Substitutions in a nanobody against a Clostridium RNA polymerase alpha subunit

The target is DNA-directed RNA polymerase subunit alpha from Clostridium.

Target sequence: MRKNKRDELRELNLSIRAYNSLRNMGINTLEDLSMYSKKQLYQFKGIGIVSLRKIEKGLDKKNMKMEAV

Starting nanobody, numbered sequentially along the chain: EVQLVESGGGLVQPGGSLTLSCAASGFTFSSYQMAWYRQAPGKKRELVAYILDDGTTRYMKSVKGRFTISRDNAKNSVYLQMNSLRAEDTAVYYCAAIDFSLNLIYWGQGTLVTVSS

Predicted structure:
């Protein structure tokens, strides 16, 4: 059965602005997110401290981590 | 006007190699993060690899050790060397340039890579 694949980024409970910022920068999966560091993601328009904490927690739940640097 | 033109796609057997090229114009190439994305049928576009202006590279897990991203600032070009190709690498590959200050990503038109026995 083919399902309409749920957007992994929606599981992070980000604001609409933060979600759209990630999608506009070509980030569509949790693996895409894990290829960036906190410092890099903080440079994205609409990504602040609250969003970064939610991203970290979501990745941790999946045993994933952002890049160290 | 920003332009990104990909080339080098084609049909290749599993275990084979291809080199993708992307010629860029309309911006200061040496100062941009460049990336390759791919989109397989029925899937969302995903980030494959990126290269920063300082030469730092990052790769998705499934391509580490098989793919190499590189850039030639003198030729305004970015490359993706793809080795040990697998059927799951079949996709349209897109060159991208990332503008962090405007929260924008510029896309090329894509080049098809088909890995099939």
């Amino acid at each position: 059965m083919r399902k309409n694949k749920r957007d992994e980024l929606r599981e992070l409970n980000l604001s609409i602005r933060a979600y759209n910022s990630l999608r506009n920068m070509g980030i569509n999966t949790l693996e895409d997110l894990s290829m960036y560091s906190k410092k890099q993601l903080y440079q994205f328009k609409g990504i602040g401290i609250v969003s970064l904490r939610k991203i970290e927690k979501g990745l941790d739940k999946k045993n994933m981590k952002m890049e160290a640097v | 006007e920003v332009q990104l033109v990909e080339s080098g796609g084609g049909l290749v057997q599993p275990g084979g190699s291809l080199t993708l090229s992307c010629a860029a114009s309309g911006f200061t190439f040496s100062s941009y993060q460049m990336a390759w994305y791919r989109q397989a049928p029925g899937k969302k576009r995903e980030l494959v690899a990126y290269i920063l202006d300082d030469g730092t590279t990052r790769y998705m897990k499934s391509v580490k050790g098989r793919f190499t991203i590189s850039r030639d600032n003198a030729k305004n070009s970015v490359y993706l060397q793809m080795n040990s190709l697998r059927a799951e690498d079949t996709a349209v590959y897109y060159c991208a340039a990332i503008d962090f200050s405007l929260n924008l990503i510029y896309w090329g038109q894509g080049t098809l890579v088909t890995v099939s026995s």

All structures and binding effects described here are computed predictions, and none has been measured.

The first variant, R58I in the binder's CDR2, is predicted to bind worse than the starting design, which remains the parent. R58 lies against target E67 and forms a salt bridge with it. Isoleucine is short and uncharged, so the lost charge pairing is a likely cause, though the variant cannot be placed on the target with confidence.

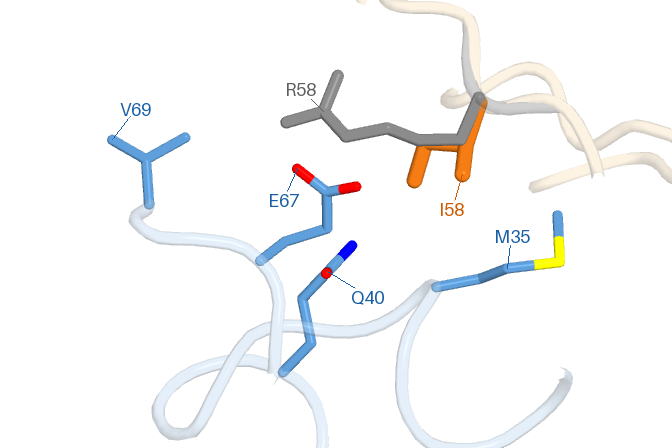
R58I overlaid on the parent's pose, with the old side chain gray, the new one orange, and target M35, Q40, E67 and V69 blue. Here and below, any dashes link polar atoms that lie close in one sampled model; the description keeps to bonds found in a majority of the models.

Q33N, in CDR1, is also predicted to bind worse. The parent's glutamine hydrogen bonds to target Y36. Asparagine keeps the amide but is one methylene shorter, so it may fall short of the tyrosine. No reliable binding geometry emerges to check this against.

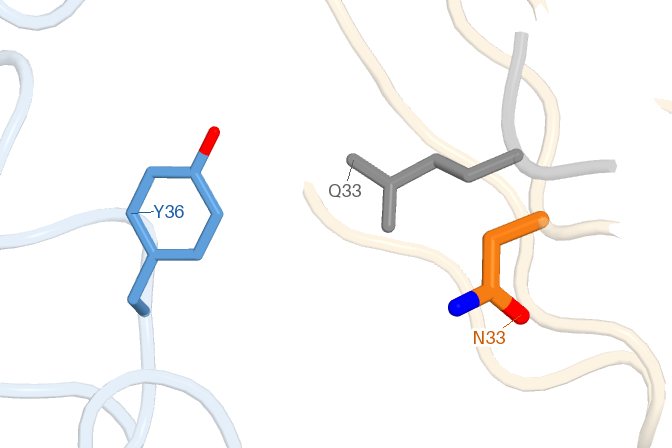
Q33N beside target Y36.

With Q33Y, predicted binding is again worse than the parent's. Tyrosine can hydrogen bond, but its hydroxyl sits at the end of a large, rigid ring and may not meet target Y36 as the flexible glutamine does. Its actual placement is uncertain.

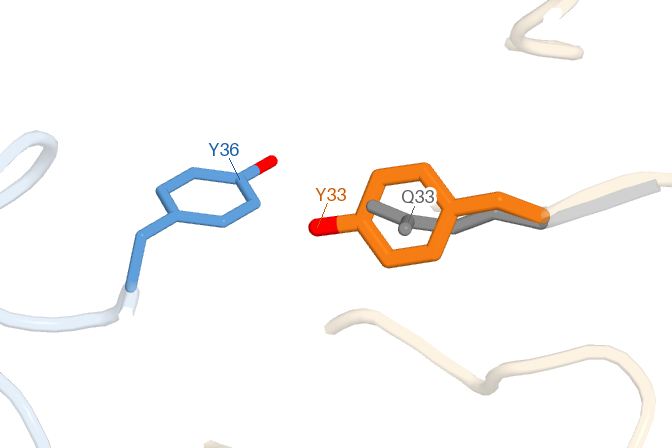
Q33Y superimposed on the parent's pose, with target Y36.

Q33I is predicted to bind worse too. Its position on the target is unresolved, but an isoleucine side chain cannot make the hydrogen bond to target Y36. Taken together, the substitutions here suggest that both the reach and the polar tip of glutamine matter, and Q33 stays.

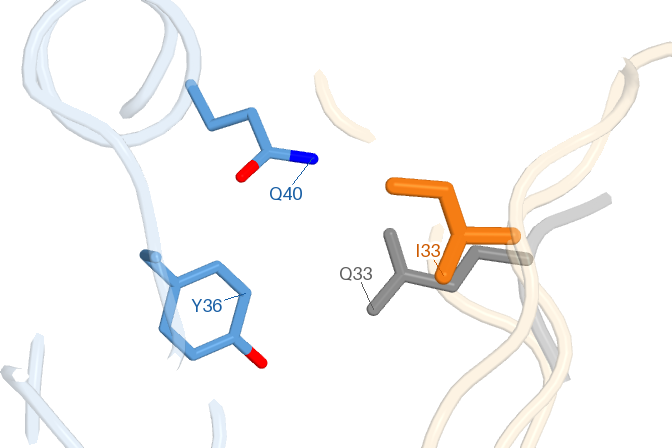
Q33I with target Y36 and Q40.

In CDR3, I98Y is predicted to bind about as well as the parent. Tyrosine keeps isoleucine's contact with target M25 and adds a hydrogen bond to target Y36, while binder Q33 loses its own bond to that residue. This looks like an exchange of partners with no net gain, and it is not carried forward.

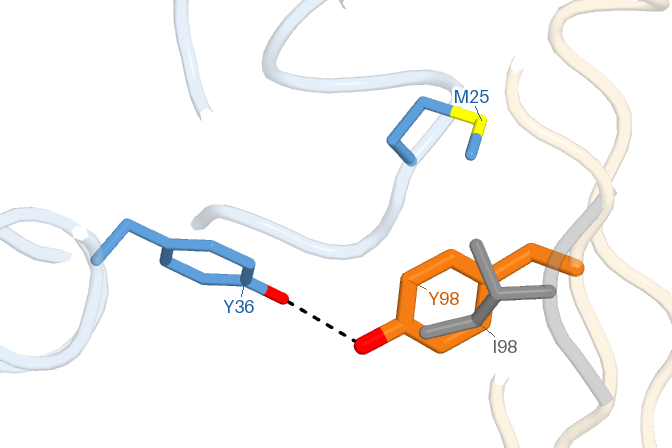
I98Y with target M25 and Y36.

N103Q, also in CDR3, is predicted to bind better and becomes the parent. The asparagine hydrogen bonds to target S21 and the K45 backbone, and rests against M25 and K45. Glutamine keeps the K45 interactions, gives up S21 and M25, and settles against target F44, so its extra length may suit this patch. Elsewhere, binder Y37 moves its hydrogen bond from the backbone of target M25 to that of G26, and binder I98 leaves M25, so a wider adjustment could also contribute.

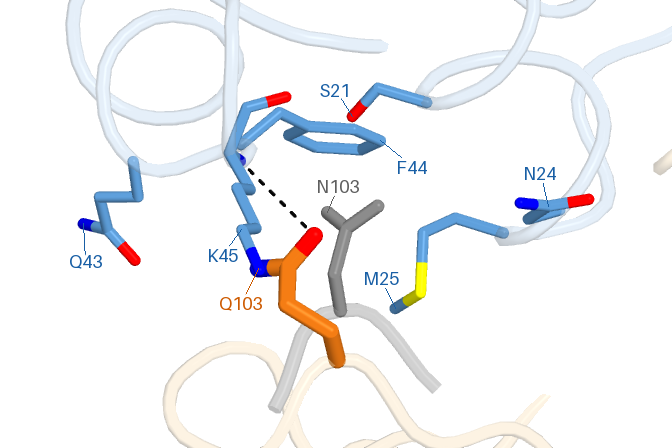
N103Q among target S21, N24, M25, Q43, F44 and K45.

On this new parent, Q103I is predicted to bind far worse. Glutamine lies along target F44 and K45 and hydrogen bonds to the K45 backbone. Isoleucine offers a nonpolar surface but no side-chain hydrogen bond, and the variant has no dependable docked arrangement. Since asparagine and glutamine both make that bond, it probably anchors this position.

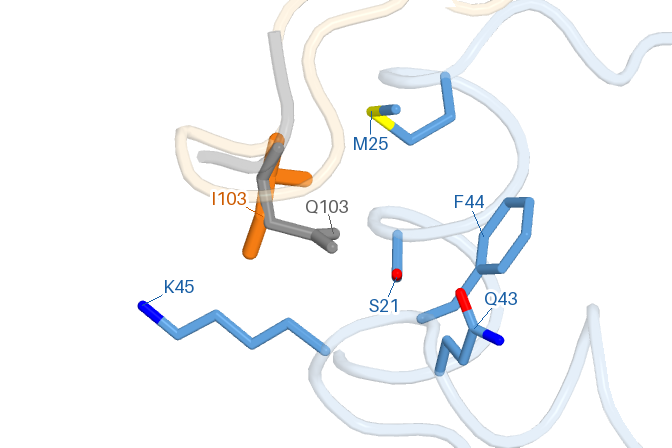
Q103I laid onto the parent's pose, with target S21, M25, Q43, F44 and K45.

I105H, further along CDR3, makes predicted binding much worse. I105 sits against target M25, a natural pairing of nonpolar side chains. A flat, polar imidazole may be a poor neighbor for the methionine, although the modelled complex is too uncertain to show what histidine does.

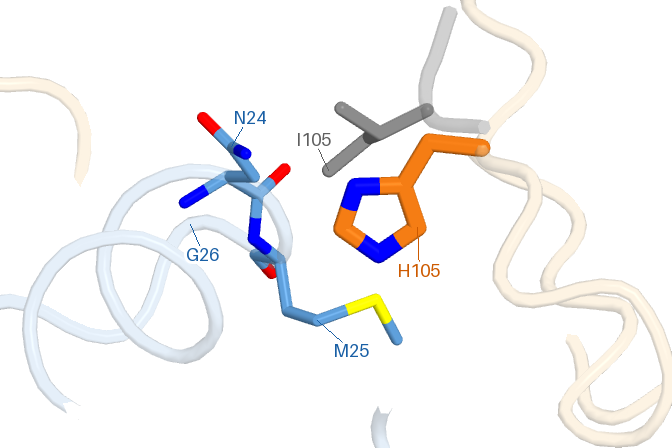
I105H near target N24, M25 and G26.

F100D in the same loop is predicted to bind far worse. The phenylalanine contacts target M25 and F44, both hydrophobic. The aspartate variant cannot be positioned reliably, plausibly because a carboxylate would have to shed water against this patch with no charged partner in return.

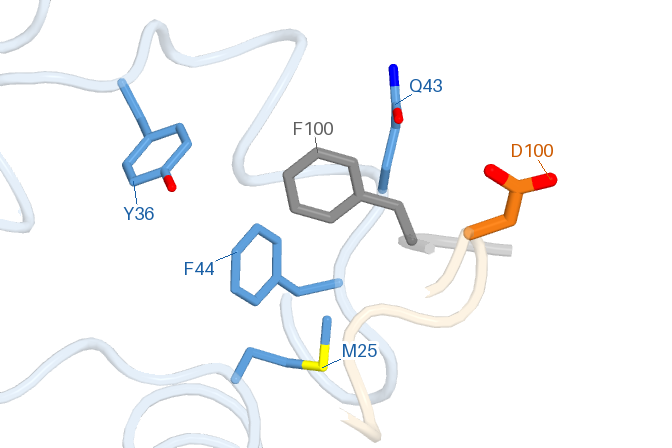
F100D overlaid on the parent's pose, with target M25, Y36, Q43 and F44.

F100V is predicted to bind better, and the parent is now N103Q+F100V. Valine keeps the contact with target F44 and trades M25 for Q43. Meanwhile binder Q103 comes against target M25 and binder I105 moves off it. Read alongside aspartate, this suggests that position 100 needs nonpolar character, and that a compact side chain fits more comfortably than an aromatic ring.

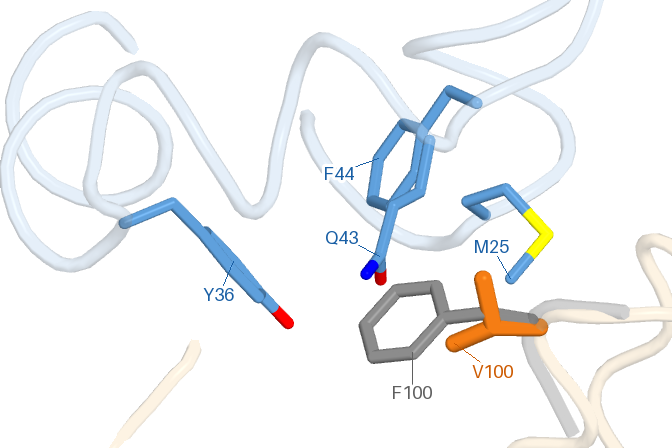
F100V with target M25, Y36, Q43 and F44.

Next door, D99S is predicted to bind far better, making N103Q+F100V+D99S the parent. Aspartate and serine each only graze target M25, and binder Q103 loses its contact with that residue, so the contacts do not explain the gain. Removing a charge might help CDR3 adopt its bound shape or make it cheaper to bury, but that is conjecture.

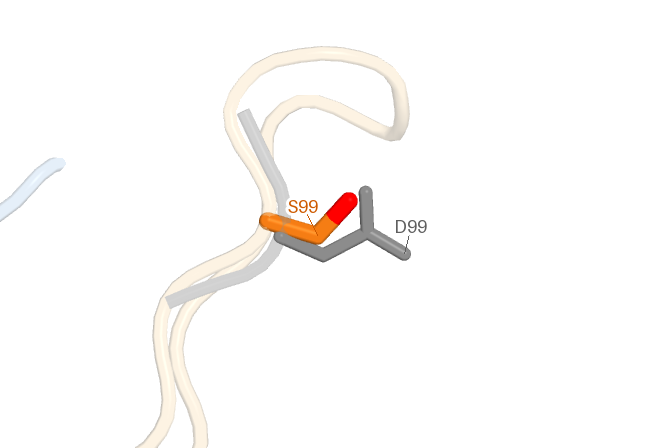
D99S, with no target residue near enough to be drawn.

For L104Y, another CDR3 substitution, predicted binding is far worse. Leucine has only marginal contact with target M25, and the same is true of tyrosine. Nothing in the direct contacts accounts for so large a drop.

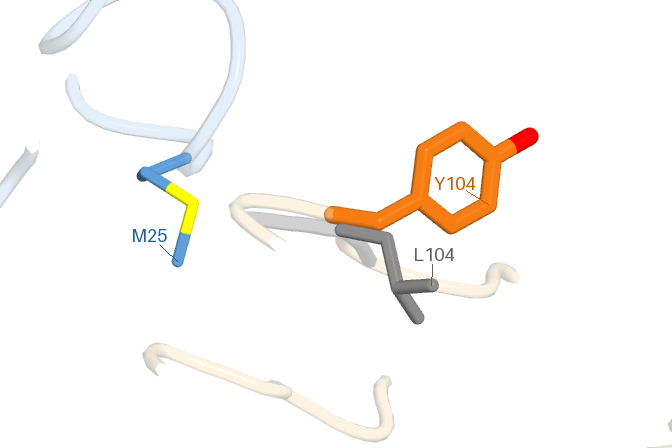
L104Y with target M25.

L104F is likewise predicted to bind much worse, so leucine stays. Phenylalanine also just brushes target M25. Because it lacks tyrosine's hydroxyl and still fares badly, the aromatic ring is the more likely problem, perhaps through its effect on the loop's own packing.

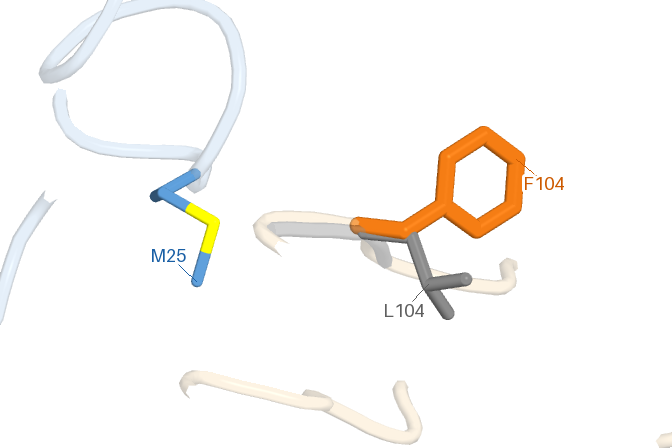
L104F with target M25.

Back in CDR2, R58M is predicted to bind far worse. In the current parent, R58 has its packing and salt bridge with target E67 as well as a hydrogen bond to the backbone of target V69. Methionine is long and flexible but cannot replace those polar interactions, and no trustworthy pose results. Together with R58I, this points to the charged guanidinium group as the important feature.

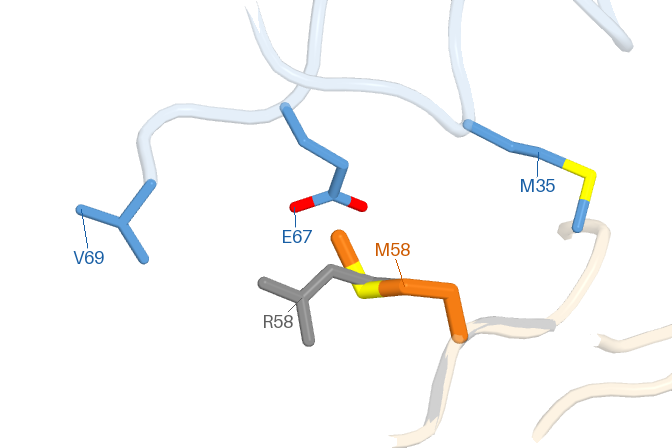
R58M superimposed on the parent's pose, with target M35, E67 and V69.

L52T, also in CDR2, gives worse predicted binding. Both residues sit at the very edge of contact with target Q40, so the interface offers no clear reason. A smaller, polar, beta-branched residue may support the loop less well.

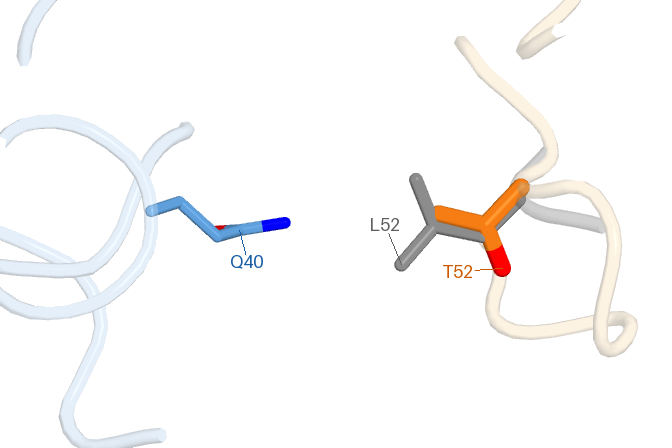
L52T near target Q40.

Y50R in CDR2 is predicted to bind worse and is not kept. Tyrosine hydrogen bonds to the backbone of target M35 and to Q40, while lying against M35 and Y36. Arginine preserves the hydrogen bonds and the Y36 contact but loses the packing against M35. Target Y36 also loses its hydrogen bond from binder Q33 and its contact with binder L47, although binder I105 regains target M25. The ring seems to organize this patch in a way that hydrogen bonds alone do not.

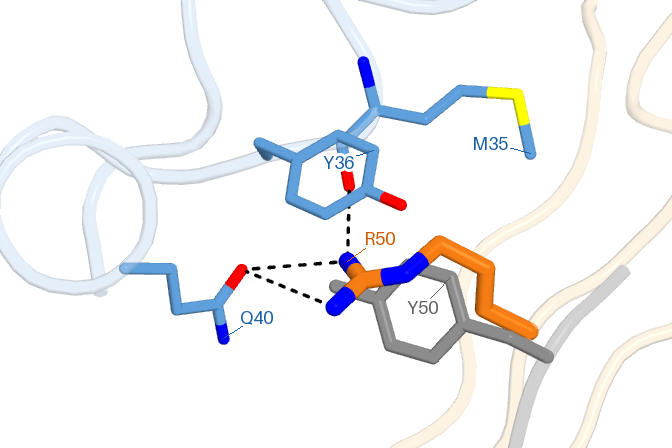
Y50R with target M35, Y36 and Q40.

The best design overall is D99S+F100V+N103Q. It is predicted to bind far better than the start, and its interface is modelled with confidence.

Final sequence: EVQLVESGGGLVQPGGSLTLSCAASGFTFSSYQMAWYRQAPGKKRELVAYILDDGTTRYMKSVKGRFTISRDNAKNSVYLQMNSLRAEDTAVYYCAAISVSLQLIYWGQGTLVTVSS

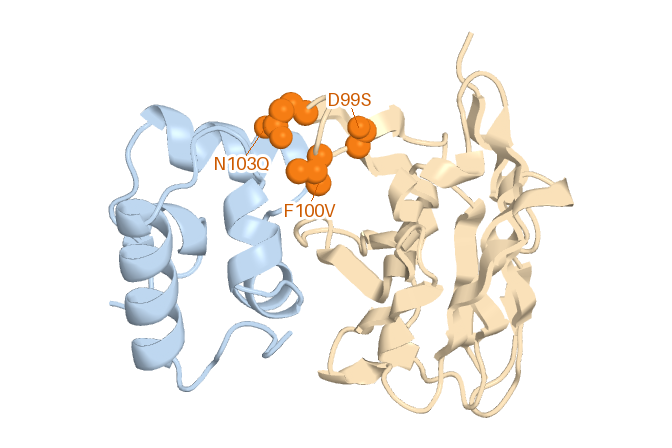
The whole final complex, with the target pale blue, the binder pale orange, and the side chains of D99S+F100V+N103Q as orange spheres.

Against this target, the predictions favor specific polar partners in CDR1 and CDR2: glutamine at 33 for target Y36, tyrosine at 50 for target M35, Y36 and Q40, and arginine at 58 for target E67 and the V69 backbone. In CDR3 they favor a compact nonpolar valine at 100 against target Q43 and F44, and glutamine at 103 to hydrogen bond to the target's K45 backbone. They also prefer serine at 99, leucine at 52 and 104, and isoleucine at 105, though these make little direct contact in the final complex.

The framework carries much of the remaining modelled interface, but no variant tests it. Binder Y37 and K44 hydrogen bond to the backbone of target G26 and R6, and binder M60 rests on target E31. The backbones of binder R45, L47 and K61 bond to target N28, D32 and E31, respectively.

The predictions argue against nonpolar replacements at 33, 58 and 103, a shorter amide or an aromatic ring at 33, a negative charge at 99 or 100, and aromatic rings at 104. Arginine at 50, threonine at 52 and histidine at 105 are also expected to weaken binding.